Target, a nucleotidyltransferase domain-containing protein: MDKHLSKTDCFSGYPKEISDIVSKLKEFYKPEMVILFGSWARGDYSEGSDVDFLIVKRTKRRPLWRRVDVRRIVGTDIPMDVVVYTPREFEELQKSGSAFLKDVLKEGKILYEKG

Starting nanobody, numbered sequentially along the chain: QVQLVESGGGPVEAGGSLRLSCAASGRTQQIRTMAWFRQAPGKEREFLSVLRWFSGSTSIADSVKGRFTMSRDPAKITVYLQMNGLKPEDTAVYYCAAALTFLFSGLRDADGYDDWGQGTQVTVSS

Structure prediction before any mutation:
Amino acid sequence: MDKHLSKTDCFSGYPKEISDIVSKLKEFYKPEMVILFGSWARGDYSEGSDVDFLIVKRTKRRPLWRRVDVRRIVGTDIPMDVVVYTPREFEELQKSGSAFLKDVLKEGKILYEKG
Amino acid sequence: QVQLVESGGGPVEAGGSLRLSCAASGRTQQIRTMAWFRQAPGKEREFLSVLRWFSGSTSIADSVKGRFTMSRDPAKITVYLQMNGLKPEDTAVYYCAAALTFLFSGLRDADGYDDWGQGTQVTVSS
């Protein structure tokens, strides 16, 4: 058993299932960034709430297939909702003032950022 | 808005070293990226280095790779530029910049940065 969490763990205090998802993404998907958002990030989730992830990934895959790719990699039974943007899409949404992205960035927690 | 204050510039002999500092204040929680640029007389502003705030990872321009190093102190919300082996052609005003949005492309483009310091003069004598 792990006796304590690493001080560099940027999502310390979340269930192990979330850290496992992020670890699989880091290893097998290799995204630019992973953000936890929604009720889990705010701390007001209820039992059975979806875990919401926003992922930034350099890819030429159409949006539908990006979600499929993520779910295949993670392979979890935990209910989760995934939004995947390319870096260019994400930057454009930041600049255009997307209400969705503003909410994600206001209340979200960055769980991983590629070095 | 983030206020940025550079320091540590000045005259230095060729082959010497300087360490520039850039202290951030204001809405520093919004900082996503910090960068160093320089502008020599009569030239365009030149990208030198960038640091991604959350990971701490850095990238350095090829022209100064091996001589310049960027680092940070997260407790003081400060970034540094260590400059070694200085040459007369390094003479310039050095600027610190912060982006309050995430940059994935255009990290080396001055237009991506929201807040800038006043600059600090570095003068390298031969």

All structures here were computed, and every effect on binding was inferred from those models rather than measured.

## Variant 1: F102->P

F102->P, in the binder's CDR3, gave a predicted loss. The phenylalanine had packed against target M33, F90, Q94, L105 and I110, with a backbone hydrogen bond to Q94. Proline kept M33, F90 and L105 but no longer engaged Q94 or I110, and binder F104 lost its backbone bond to target R58. Proline's small ring and missing amide hydrogen probably suited this largely hydrophobic patch poorly. The starting design remained the reference.

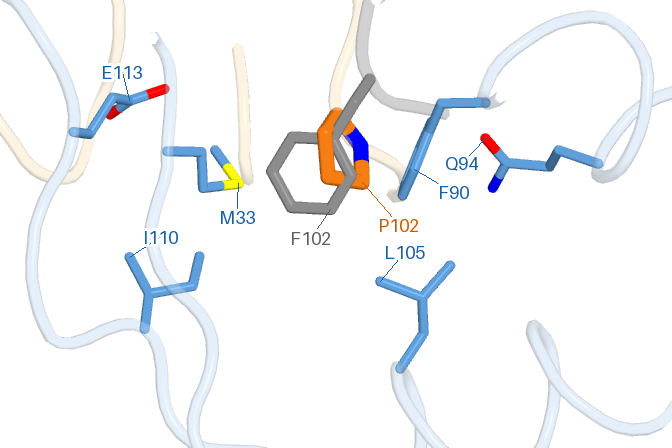
F102->P near target M33, F90, Q94, L105 and I110, with the old side chain gray, the new one orange and target residues blue. Each close-up shows one of several predicted models, with close polar atoms joined by dashes; some don't hold up in repeat predictions, and the text doesn't count them.

## Variant 2: S105->D

A predicted gain followed from S105->D in CDR3. Serine had hydrogen-bonded to target E91 through both side chain and backbone. Aspartate kept the backbone bond and formed a salt bridge with target R58. That charge pairing plausibly outweighed the loss of the serine's side-chain bond and of binder F104's backbone bond to R58. This variant became the reference.

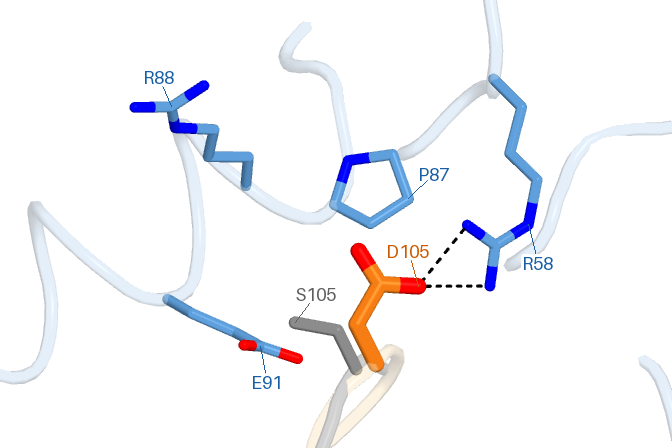
S105->D beside target R58, P87, R88 and E91.

## Variant 3: A110->E

The CDR3 mutation A110->E was predicted to be neutral. Neither alanine nor glutamate made lasting contact with the target, so the added charge apparently had no partner. It was not kept.

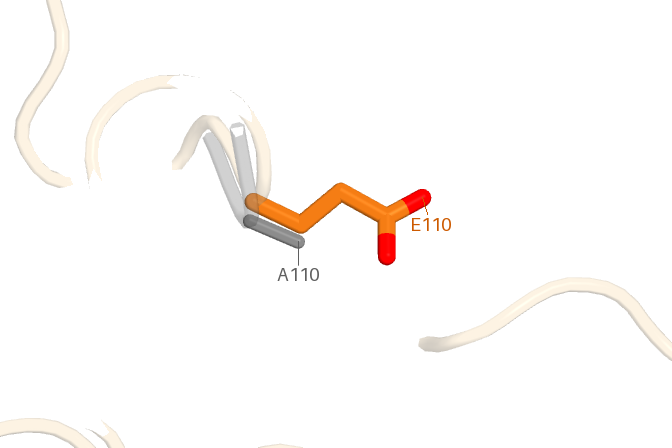
A110->E, with no target residue near enough to draw.

## Variant 4: A99->L and G112->K

Together, A99->L and G112->K in CDR3 produced a predicted gain. Neither position held a steady contact before or after. Elsewhere, backbone hydrogen bonds appeared from binder F54 to target E113 and from binder F104 to target R58. However, binder R52 lost a salt bridge with E113, and binder D105 lost its backbone bond to target E91 while lying close to that like charge. An indirect effect on loop shape was possible, but the contacts gave no clear explanation. Both mutations entered the reference.

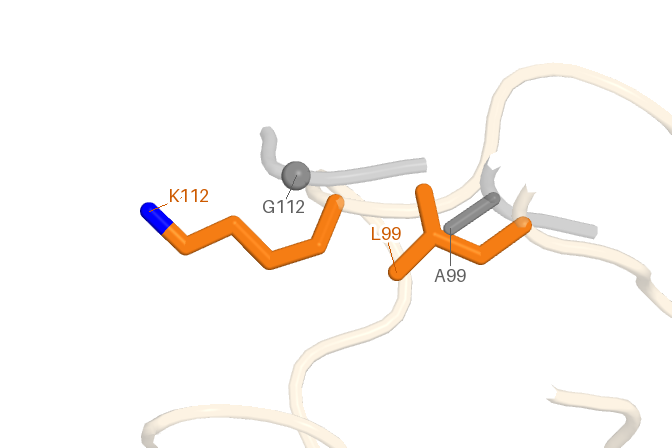
A99->L and G112->K, with no target residue within drawing range.

## Variant 5: S57->A and L100->T

Pairing S57->A in CDR2 with L100->T in CDR3 left predicted binding about the same. Alanine rested against target G115 as serine had, and binder position 100 had no steady contact with either side chain. The reference stood.

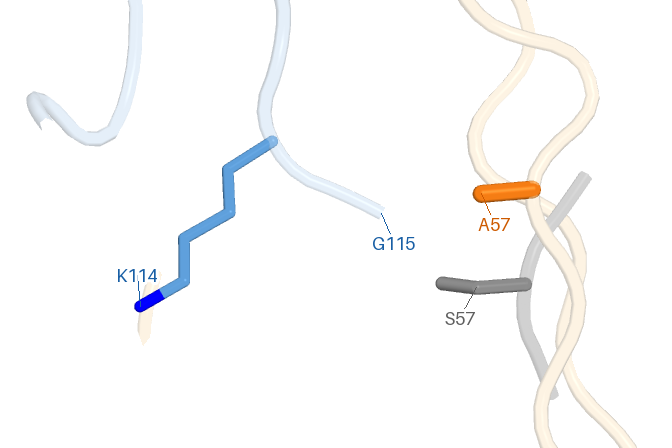
S57->A near target K114 and G115.

## Variant 6: W53->R, F54->I and S55->L

The CDR2 mutations W53->R, F54->I and S55->L led to a predicted loss. Binder W53 had only grazed target E113, and arginine found no stable partner. F54 had lain along target I110, L111, Y112 and E113, whereas isoleucine reached only I110. Leucine at 55 spread over target T8, D9, I110, Y112 and E113, but the backbone bonds to E113 from both 54 and 55 disappeared.

The binder shifted, restoring its R52 salt bridge to E113 and drawing its S57 away from target G115. Extra hydrophobic packing seemed a poor exchange for hydrogen bonds along this target strand, although no single mutation could be blamed. None was kept.

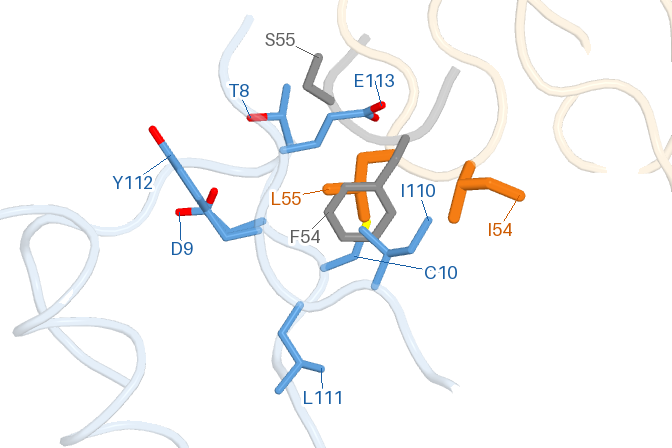
S55->L and F54->I among target T8, D9, I110, L111, Y112 and E113.

## Variant 7: R52->K, L100->T and D111->S

Combining R52->K in CDR2 with L100->T and D111->S in CDR3 brought a predicted gain. Lysine packed against target E113, as arginine had, and added a hydrogen bond to the backbone of target K114. Binder positions 100 and 111 still lacked steady contacts. The new bond offered a plausible explanation, but the lysine was not tested alone. All three mutations were carried forward.

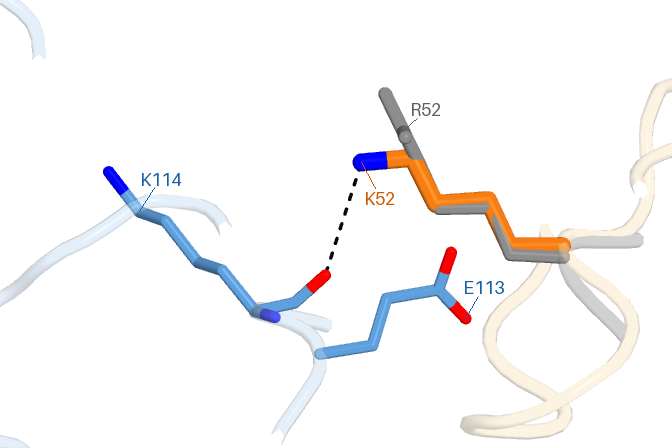
R52->K next to target E113 and K114.

## Variant 8: R32->L and F54->L

R32->L in CDR1 with F54->L in CDR2 caused a large predicted loss. Binder position 32 stayed marginal, brushing target L105 before and Q94 afterwards. Leucine at 54 retained target I110 but gave up E113, and binder S55 lost its backbone bond to E113. A looser CDR2 attachment may have contributed, though so small a change in contacts hardly explained the size of the loss. The reference was unchanged.

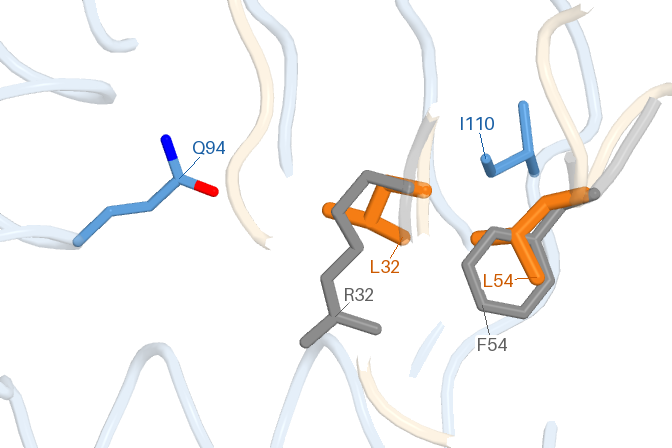
F54->L and R32->L near target Q94 and I110, with the old binder laid onto the new pose.

## Variant 9: F54->L and F104->R

With F54->L in CDR2 and F104->R in CDR3, the predicted loss was large. No reliable binding arrangement emerged, so new contacts could not be assigned. In the reference, binder F104 packed against target E32, M33, V56, P87, F90 and E91, with backbone bonds to R58 and E91. A charged arginine probably fitted poorly where an aromatic ring had covered nonpolar surface, despite the nearby glutamates. F54->L had also featured in the previous loss, however, so the cause remained uncertain. Both were discarded.

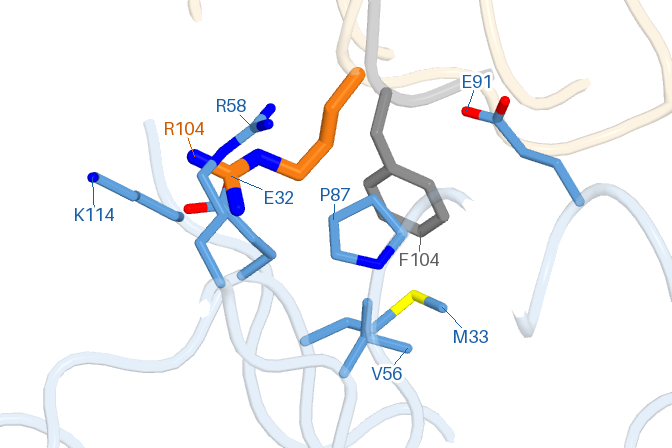
F104->R among target E32, M33, V56, R58, P87 and E91, with the variant laid onto the earlier design's pose.

## Variant 10: K52->Y and T101->A

K52->Y in CDR2 plus T101->A in CDR3 resulted in a large predicted loss. Tyrosine lost the lysine's packing on target E113 and its bond to the K114 backbone, settling against G115 instead. The binder moved, and its S57 left G115. Position 101 only skimmed target Q94 either way, making the bulky, uncharged tyrosine the likelier cause, though it was not isolated. Neither mutation was retained.

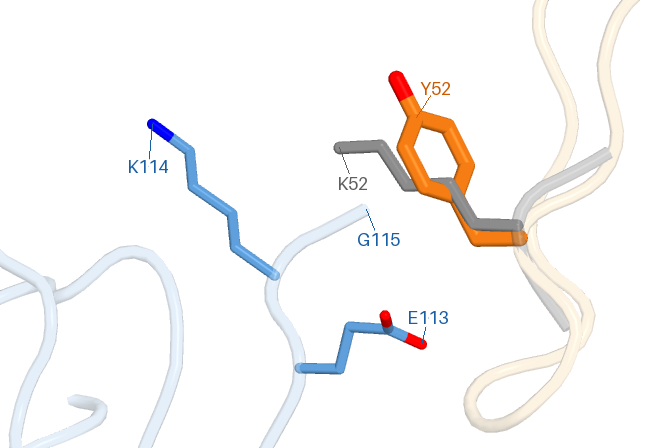
K52->Y beside target E113, K114 and G115.

## Variant 11: F104->Q and D105->N

The adjacent CDR3 mutations F104->Q and D105->N gave a large predicted loss. The modelled binder could no longer be placed with confidence. Glutamine removed the ring that had rested on target M33, V56, P87 and F90, while asparagine removed the charge that had paired with target R58. Either could have mattered, and any relief from repulsion by target E91 apparently did not compensate. The reference held.

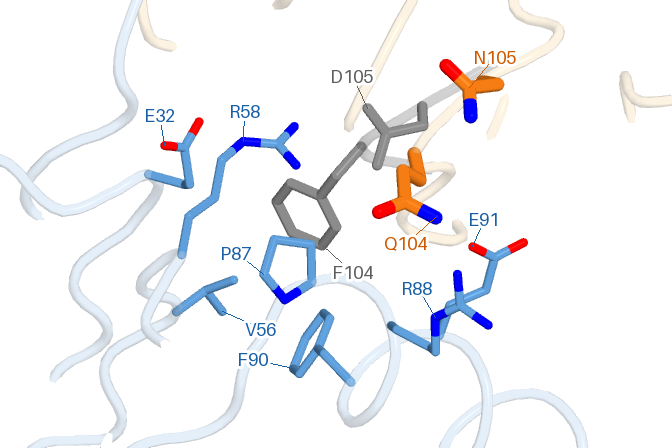
F104->Q and D105->N near target E32, V56, R58, P87, F90 and E91.

## Variant 12: F54->N and S55->N

In CDR2, F54->N and S55->N yielded a predicted gain. Asparagine at 54 kept the contact with target I110 and dropped that with E113. At 55, the serine's packing and backbone bond to E113 gave way to a hydrogen bond from the asparagine side chain to the E113 backbone. An aromatic ring at 54 was thus dispensable in this pairing. Polar amides may have suited the target strand better than the aliphatic replacements tried earlier, though their separate contributions were unknown. This variant became the reference.

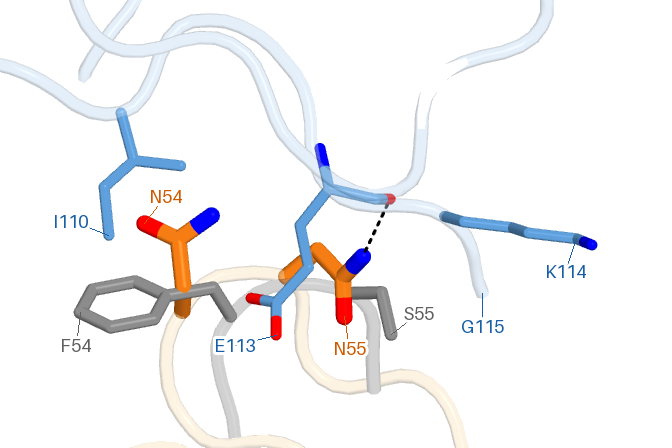
F54->N and S55->N alongside target I110, E113, K114 and G115.

## Variant 13: T101->Q

Predicted binding was essentially unchanged by T101->Q in CDR3. The longer glutamine packed against target Q94, which threonine had scarcely reached, but this extra contact appeared to add little. Threonine stayed.

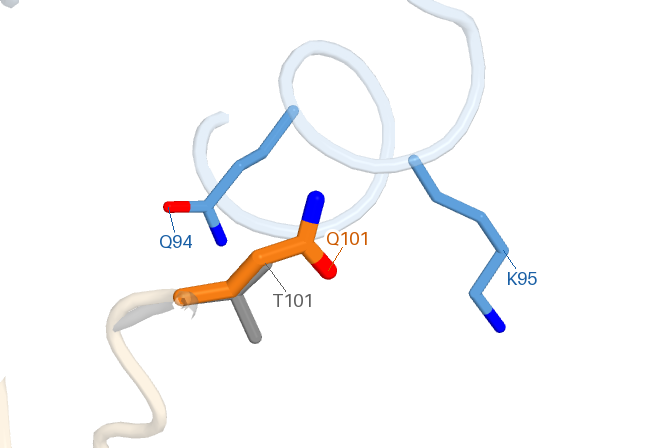
T101->Q near target Q94 and K95.

## Variant 14: F102->T

Making F102->T in CDR3 incurred a predicted loss. Threonine preserved the backbone bond to target Q94 and the packing on F90, but lost M33, L105 and I110. New packing of binder L103 on target E91 did not make up for it. As with proline, the smaller side chain probably left too much hydrophobic surface uncovered. Phenylalanine was retained.

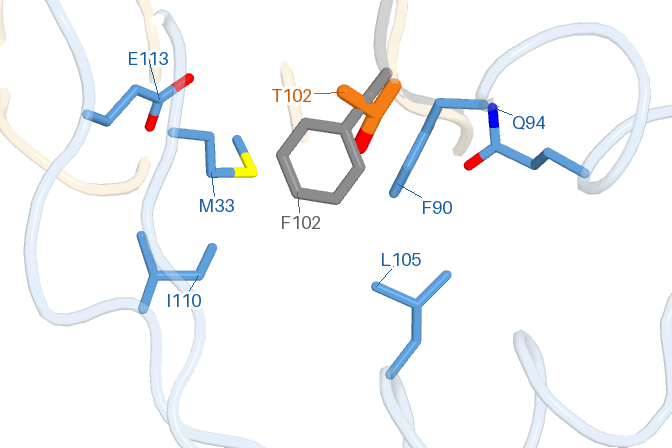
F102->T among target M33, F90, Q94, L105 and I110.

## Variant 15: S57->A

Alone, S57->A in CDR2 was predicted to be neutral. Both side chains packed on target G115, suggesting that the serine hydroxyl contributed little. The reference kept serine.

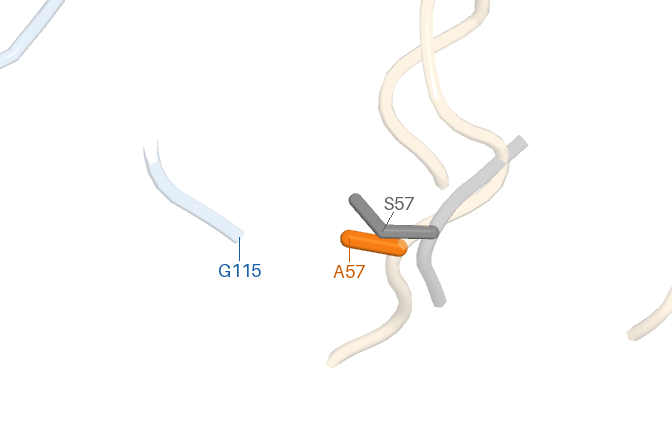
S57->A next to target G115.

## Final design and the target's preferences

Variant 12 was the best overall, a large predicted gain over the start, with a confidently modelled interface. It carried R52->K, F54->N, S55->N, A99->L, L100->T, S105->D, D111->S and G112->K.

Final sequence: QVQLVESGGGPVEAGGSLRLSCAASGRTQQIRTMAWFRQAPGKEREFLSVLKWNNGSTSIADSVKGRFTMSRDPAKITVYLQMNGLKPEDTAVYYCAALTTFLFDGLRDASKYDDWGQGTQVTVSS

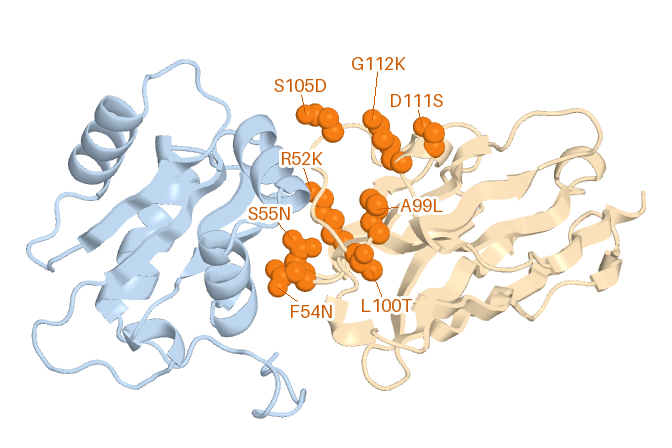
The final complex, with the target pale blue, the binder pale orange and side chains that differ from the start as orange spheres.

The predictions favored two aromatic anchors in CDR3: binder F102 against target M33, F90, L105 and I110, and binder F104 against target M33, V56, P87 and F90. Beside them, they favored an acidic residue at binder 105 to pair with target R58. In CDR2 they favored hydrogen bonds to the target backbone, from K52 to K114 and from N55 to E113, with binder N54 resting on target I110. Serine or alanine served at binder 57, and enlarging binder 101 brought no evident benefit. The retained mutations at binder 99, 100, 111 and 112 made no steady contacts, and their individual value was unresolved.

The predictions argued most directly against shrinking binder F102. On the less certain evidence of combined mutations, they also disfavored polar or charged replacements for F104, tyrosine at 52, and branched aliphatic side chains at 54 and 55.